# Editing a helical minibinder against a DUF4160 protein

The starting design is a 64-residue minibinder that lays the first of its three helices across its target, a DUF4160 domain-containing protein from Actinomycetota.

Target sequence: MSPRWATVGGAGLYFYASEPHQRPHVDVVGPDWNAKIALDTFEVLVSSGKVPPKVIRRTVELLREHQDEAIAAFHATGEHRFPGTLESGENDRD

Starting design: DLEEEENAVMLKILSIAYSLEAKGESREAFLEKAEEIKEIYKGTPFEETVDEAIEEALESAFGQ

Computed backbone of the complex, before any changes:
């Protein structure tokens, strides 16, 4: 089970060990929906369920701010290492 | 099903706009991408969804 890297609007952000050549991406997981977002373009690559657009927007903002950390976490997971946790989660705001 | 596929197309287009907005890119940069997307979906059942998503993305990410 992969550790939660960050939280956005109640959704968890995760990196899963997968094929090493796969485009760097993060999994955004809600109760009955999920999406994969590319870490280079921040585009939604695939999705399932009814994904809230506001959560995607906030995730893109977070990823832009922490892009290097997210890419490093993806690669760490692909090498079967702990990806860390993003200390400044988006849910911790005013 | 078709509703789920339409939602995925909408999210993709919105995410492209949000990405460009976050990077400080222009409305014109998004419109260029939008034209490419329209061509990809030309002749498919998703043409209207694409047009609606582009309009929503323009308002949401770049203002009116």

Along that helix, the binder's Leu11, Leu14 and Tyr18 rest on a largely nonpolar target surface that includes Val51, Pro53, Ile56 and Val60. The binder's Glu4, Ser15 and Ser19 hydrogen-bond to the backbone of target loops, while its Glu21 forms a salt bridge with target Arg57. All structures and binding effects here are computed, not measured.

Each design edits the best binder so far, called the template.

## 1. Position 18

What happens when we change tyrosine 18 to tryptophan in the first helix? Computed binding goes down. Tyr18 lies against Ile56, Arg57 and Val60 on a target helix. The larger ring trades Val60 for target Pro53, which binder Leu14 stops touching. Those losses may outweigh the gains elsewhere, including a salt bridge from binder Glu3 to target Lys50.

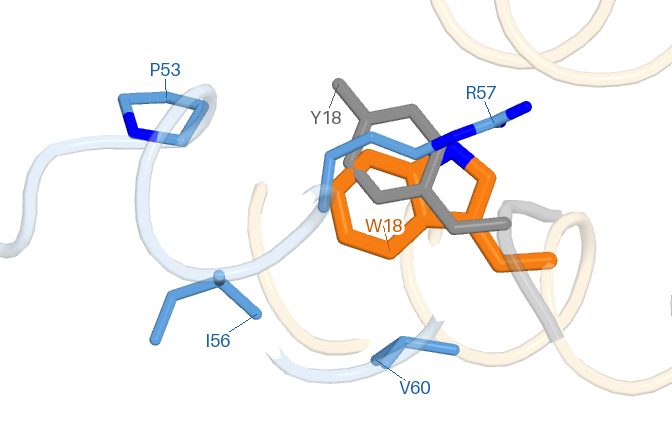
Tyrosine 18 to tryptophan, with the old side chain gray, the new one orange, and target Pro53, Ile56, Arg57 and Val60 blue. In every panel, a dashed line is a polar contact in that particular model; some don't hold up in repeat predictions, and the text doesn't count them.

## 2. Positions 12 and 61

How about lysine 12 to valine in the first helix, with alanine 61 to glutamate in the third? This design is predicted to bind far more weakly. Binder Lys12 only brushes target Glu43 and Val44, and binder Ala61 grazes target Arg57. The edited binder cannot be placed reliably, and such light contacts do little to explain why.

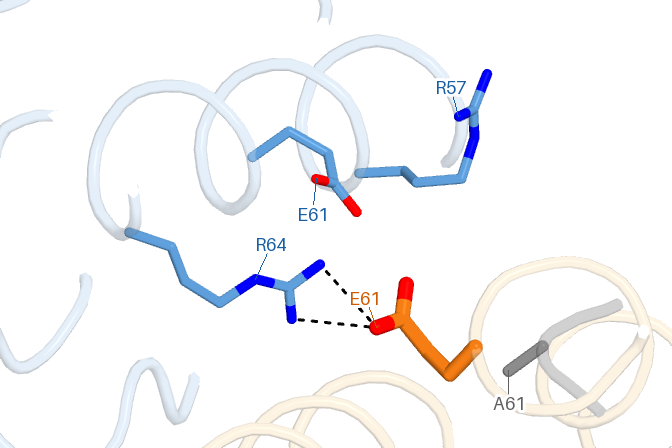
Alanine 61 to glutamate, with the target's Arg57, Glu61 and Arg64.

## 3. Positions 18 and 33

What follows from tyrosine 18 to isoleucine, together with lysine 33 to asparagine? Computed binding goes down sharply, leaving no dependable bound arrangement. Isoleucine may be too short to cover the target helix as an aromatic ring does. Binder Lys33, in the second helix, has no lasting target contact, though its edit could still contribute.

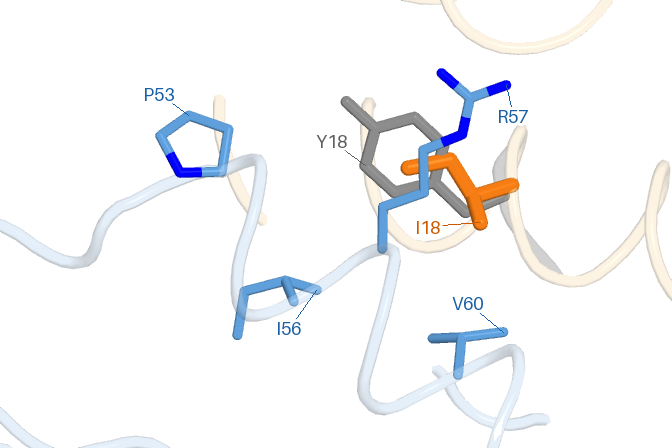
Tyrosine 18 to isoleucine, overlaid on the template's pose, with target Pro53, Ile56, Arg57 and Val60.

## 4. Position 12

And lysine 12 to valine alone? It is expected to hurt. Valine loses lysine's light touch on target Glu43 and Val44, and the binder shifts. It gains contacts around target Lys50 but gives up packing on Glu43, the hydrogen bond to Thr41 and the salt bridge to Arg57. Removing a positive charge near Glu43 may matter, as may valine's poor fit to helices.

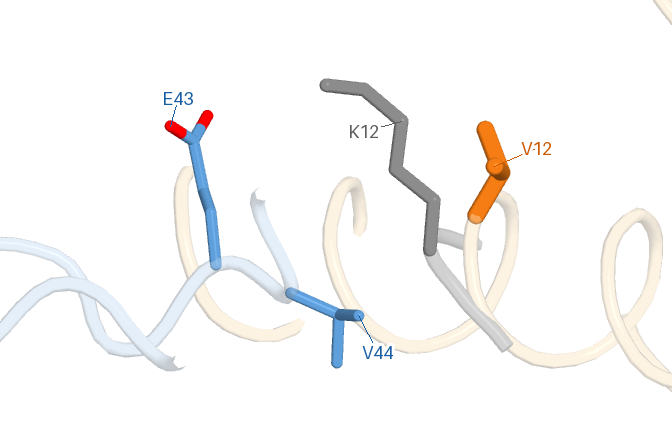
Lysine 12 to valine, with target Glu43 and Val44.

## 5. Positions 4, 12 and 23

What if glutamate 4 to arginine and lysine 23 to methionine accompany lysine 12 to valine? Computed binding drops steeply, and the binder's placement becomes uncertain. In the template, Glu4 hydrogen-bonds to target Ser48 and Gly49, and Lys23 leans on target Phe42. Arginine reverses a charge near target Lys50 and might be repelled, but the valine is already unfavorable alone, so the blame cannot be assigned to one edit.

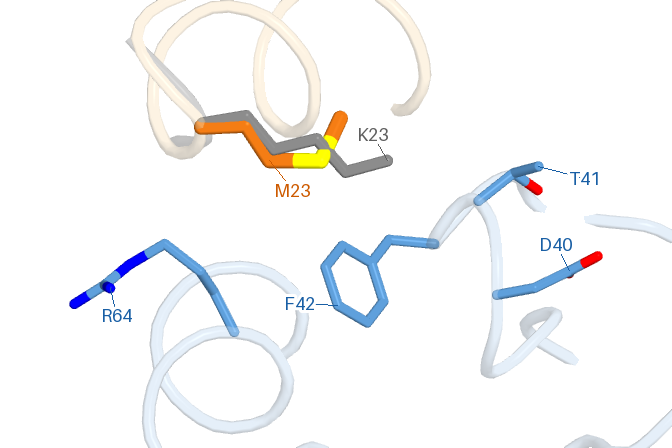
Lysine 23 to methionine, overlaid on the template's pose, with target Asp40, Thr41, Phe42 and Arg64.

## 6. Position 15

What does serine 15 to alanine do, midway along the first helix? The design is predicted to bind much more weakly. Ser15 sits against target Glu43 and Val44 and hydrogen-bonds to the Val44 backbone. Alanine lacks the hydroxyl, and no trustworthy pose emerges, suggesting that this template depends on that bond.

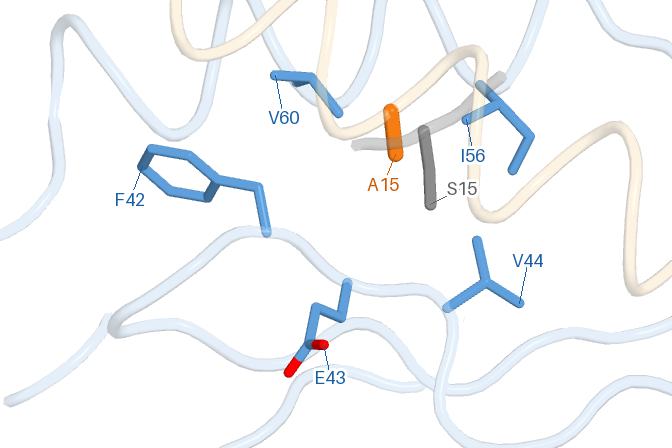
Serine 15 to alanine, with target Phe42, Glu43, Val44, Ile56 and Val60.

## 7. Position 21

Which way does glutamate 21 to glutamine move things? Computed binding goes down. The neutral amide exchanges a salt bridge with target Arg57 for a hydrogen bond to target Arg64. The binder slides, its Asn7 engaging target Lys50 and Val51 while its Ala22 and Ser60 lose their backbone hydrogen bonds to the arginines. The charge pair probably helps hold the helix in position.

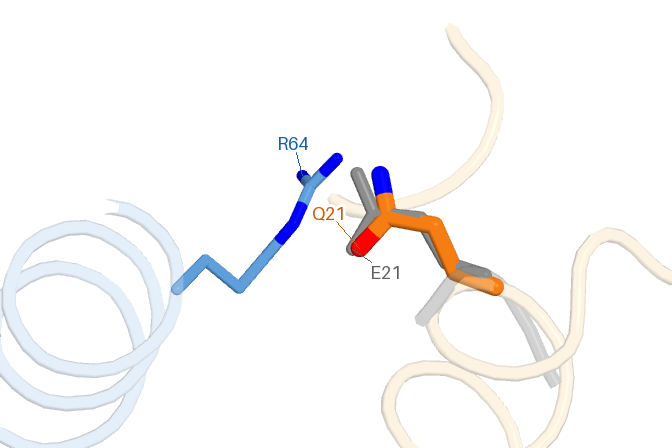
Glutamate 21 to glutamine, with target Arg64 and the old binder overlaid on the new pose.

## 8. Positions 7, 26 and 33

What would you expect from asparagine 7 to serine, serine 26 to aspartate and lysine 33 to alanine? Together they are expected to hurt badly. Binder Asn7 only skims target Lys50, and neither Ser26, in a binder loop, nor Lys33 holds a target contact. The new design has no well-defined pose, and the contacts leave the loss unexplained.

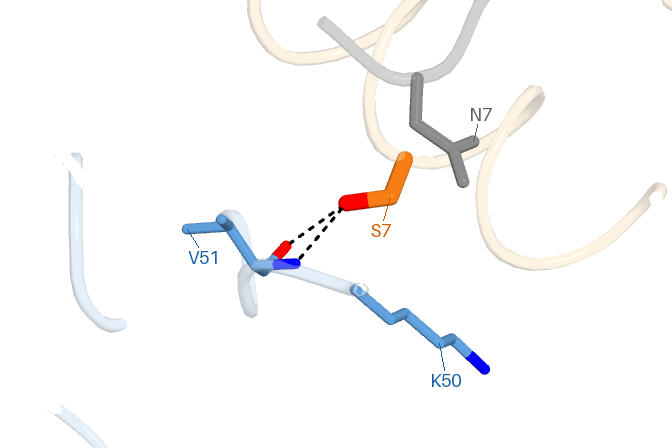
Asparagine 7 to serine, with target Lys50 and Val51.

## 9. Positions 23 and 40

How does lysine 23 to arginine fare alongside isoleucine 40 to lysine? Computed binding goes up. Binder Arg23 still lies against target Phe42 and adds a hydrogen bond to the backbone of target Asp40, a role that suits arginine's long reach and hydrogen-donating tip. The binder's own position 40, in the second helix, makes no steady contact before or after. The new bond is a plausible cause, though neither edit is tested alone. Both enter the template.

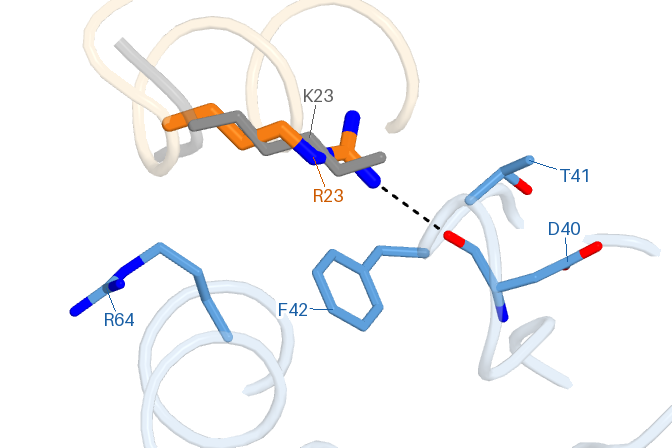
Lysine 23 to arginine, with target Asp40, Thr41, Phe42 and Arg64.

## 10. Position 7

What about asparagine 7 to histidine, early in the first helix? The design is predicted to bind more tightly. In this template Asn7 has no consistent partner, whereas histidine settles against target Lys50 and hydrogen-bonds to the backbone of target Val51. A ring offering both a flat face and polar nitrogens seems to suit this loop. Binder Leu11 also trades target Val44 for Pro53. His7 is carried forward.

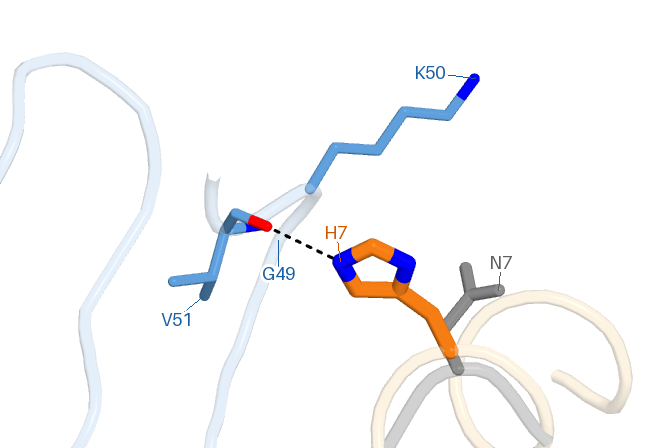
Asparagine 7 to histidine, with target Gly49, Lys50 and Val51.

## 11. Positions 18, 19 and 57

Where do we land with tyrosine 18 to tryptophan, serine 19 to glycine and alanine 57 to glycine? Computed binding goes up, and all three edits join the template. Trp18 again exchanges target Val60 for Pro53. Gly19 gives up serine's hydrogen bond to target Thr41, and Gly57, in the binder's third helix, remains without a steady partner.

Elsewhere, binder Leu11 adds packing against target Val44 and Ile56, and binder His7 against Val51, although the binder's Leu14 loses its packing and its Ala22 and Arg23 lose hydrogen bonds. Tryptophan alone is unfavorable in the starting design, so context matters. Perhaps the tiny Gly19 lets the helix settle closer, but no design isolates that effect.

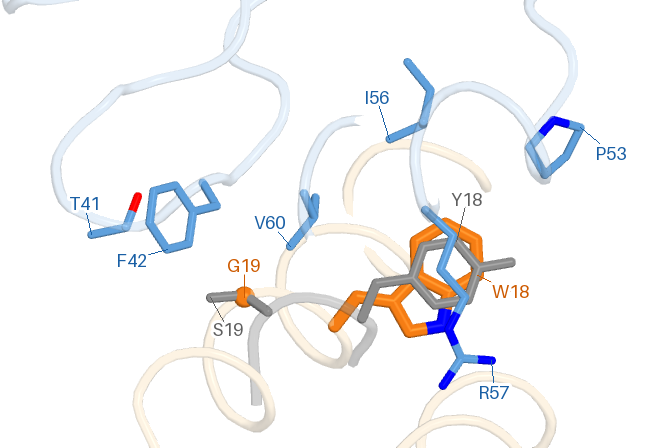
Tyrosine 18 to tryptophan and serine 19 to glycine, with target Thr41, Phe42, Pro53, Ile56, Arg57 and Val60.

## 12. Position 11

What comes of leucine 11 to tryptophan? It is expected to hurt greatly. Leu11 now nestles among target Val44, Val51, Pro53 and Ile56, and with tryptophan no convincing complex is found. Both side chains are hydrophobic, so the likely difficulty is fitting a broad, rigid ring into a space that suits leucine.

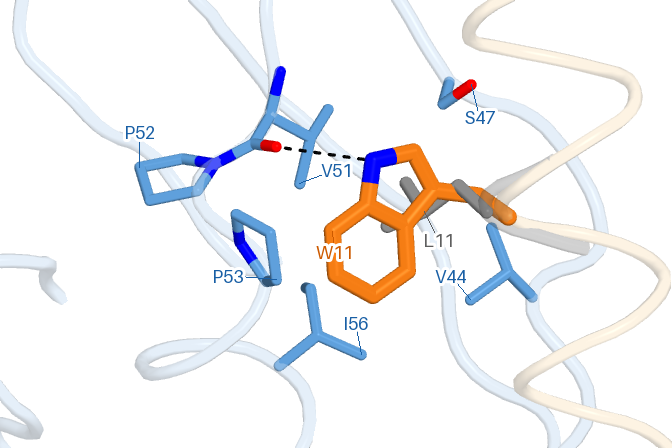
Leucine 11 to tryptophan, with target Val44, Ser47, Val51, Pro52, Pro53 and Ile56.

## 13. Positions 11, 23 and 60

And leucine 11 to glutamine, with arginine 23 to serine and serine 60 to glycine? Computed binding falls a long way, and the pose is unresolved. Glutamine would bring a polar amide into leucine's nonpolar site. Serine probably cannot match binder Arg23's reach to target Thr41 and Phe42, and glycine may loosen the third helix where its backbone bonds to target Arg57. Any of these could contribute.

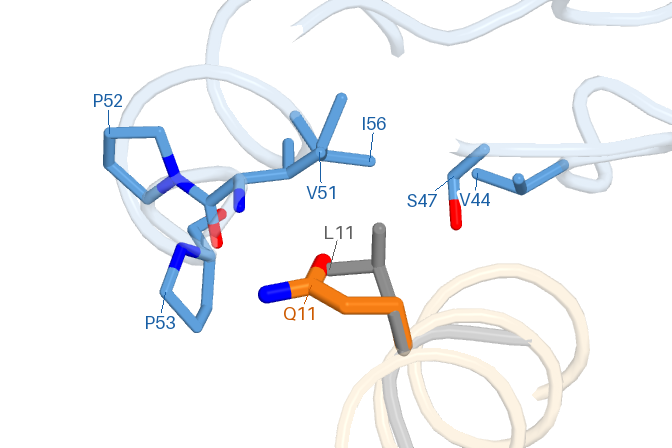
Leucine 11 to glutamine, overlaid on the template's pose, with target Val44, Ser47, Val51, Pro52, Pro53 and Ile56.

## 14. Positions 3 and 8

What is the effect of glutamate 3 to aspartate plus alanine 8 to glycine? Computed binding stays about level, so the template stands. The shorter aspartate loses Glu3's salt bridge with target Lys50, but the backbone of binder Leu2 picks up a hydrogen bond to that lysine, possibly compensating. Binder position 8 only grazes target Ser47 either way.

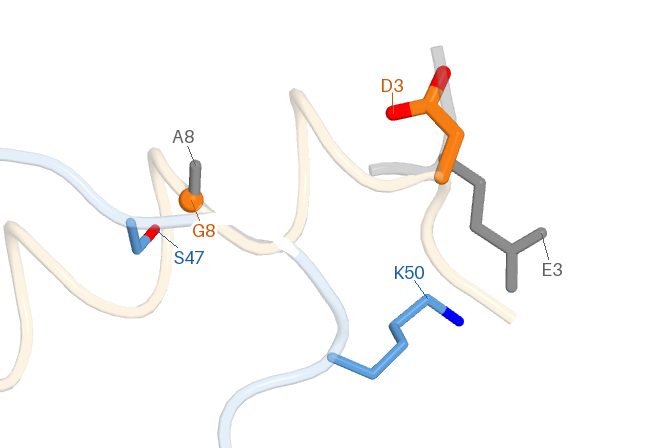
Glutamate 3 to aspartate and alanine 8 to glycine, with target Ser47 and Lys50.

## 15. Position 15

How does serine 15 to alanine behave in the present template? Predicted binding is essentially unchanged, and serine is kept. Alanine still touches target Val44 without the hydrogen bond. Binder Lys12 also packs against Val44, losing its bonds to the backbone of target Val44 and Leu45. The same edit is very costly in the starting design, so the added contacts of binder His7 and Leu11 may have made the hydroxyl dispensable.

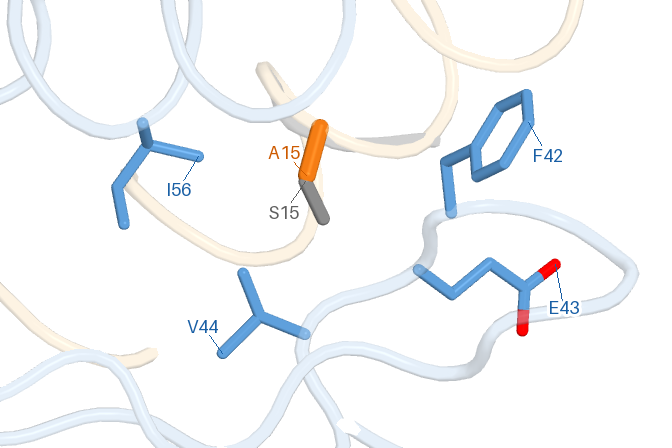
Serine 15 to alanine, with target Phe42, Glu43, Val44 and Ile56.

## 16. Positions 18, 20 and 60

What do tryptophan 18 to tyrosine, leucine 20 to methionine and serine 60 to aspartate do together? They leave computed binding about the same and are not adopted. Tyrosine returns to target Val60, and binder Leu14 regains target Pro53. Binder position 20 stays out of steady contact, while Asp60 loses serine's backbone bond to target Arg57. Either aromatic ring appears workable here, though the other edits could mask a difference.

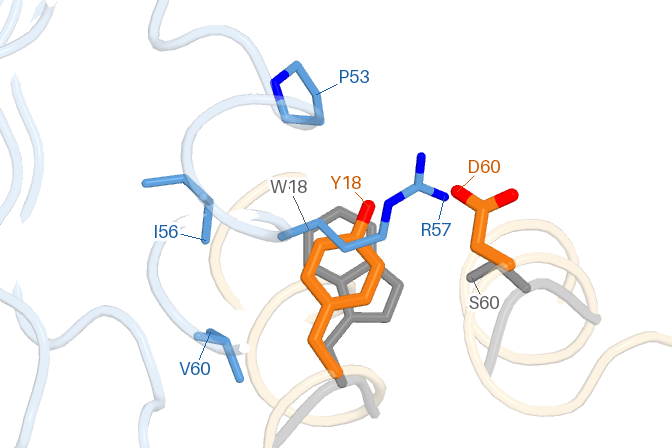
Tryptophan 18 to tyrosine and serine 60 to aspartate, with target Pro53, Ile56, Arg57 and Val60.

## What this target wants

The best design is design 11, predicted to bind far more tightly than the start, with a confidently modelled interface. It carries His7, Trp18, Gly19, Arg23, Lys40 and Gly57.

Final design: DLEEEEHAVMLKILSIAWGLEARGESREAFLEKAEEIKEKYKGTPFEETVDEAIEEGLESAFGQ

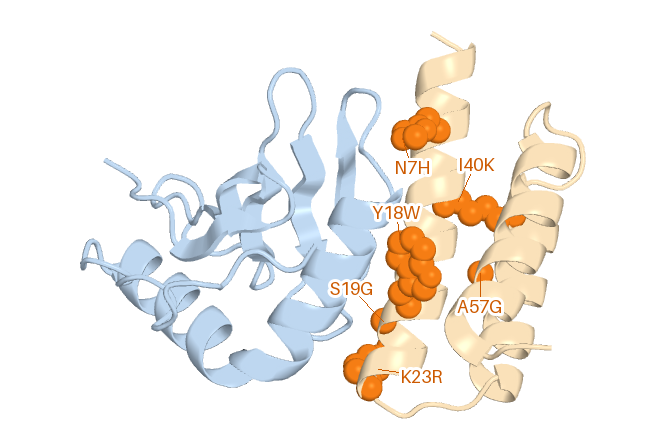
The final complex, with the target pale blue, the binder pale orange and side chains that differ from the start as orange spheres.

The predictions favor a binder helix with leucine at 11, among target Val44, Val51, Pro53 and Ile56, and tyrosine or tryptophan at 18 against the target helix. Around that core they favor histidine at 7 for the target's Lys50 and Val51, lysine at 12 near the target's Val44 backbone, and glutamate at 21 opposite target Arg57. Arginine at 23, against target Phe42, and glycine at 19 are supported only in combination with other edits.

They argue against a bulky ring at 11 and, less certainly, a polar side chain there, as well as valine at 12 and a neutral amide at 21. Serine is the safer choice at 15, where alanine is predicted to be tolerated only once the rest of the interface has improved.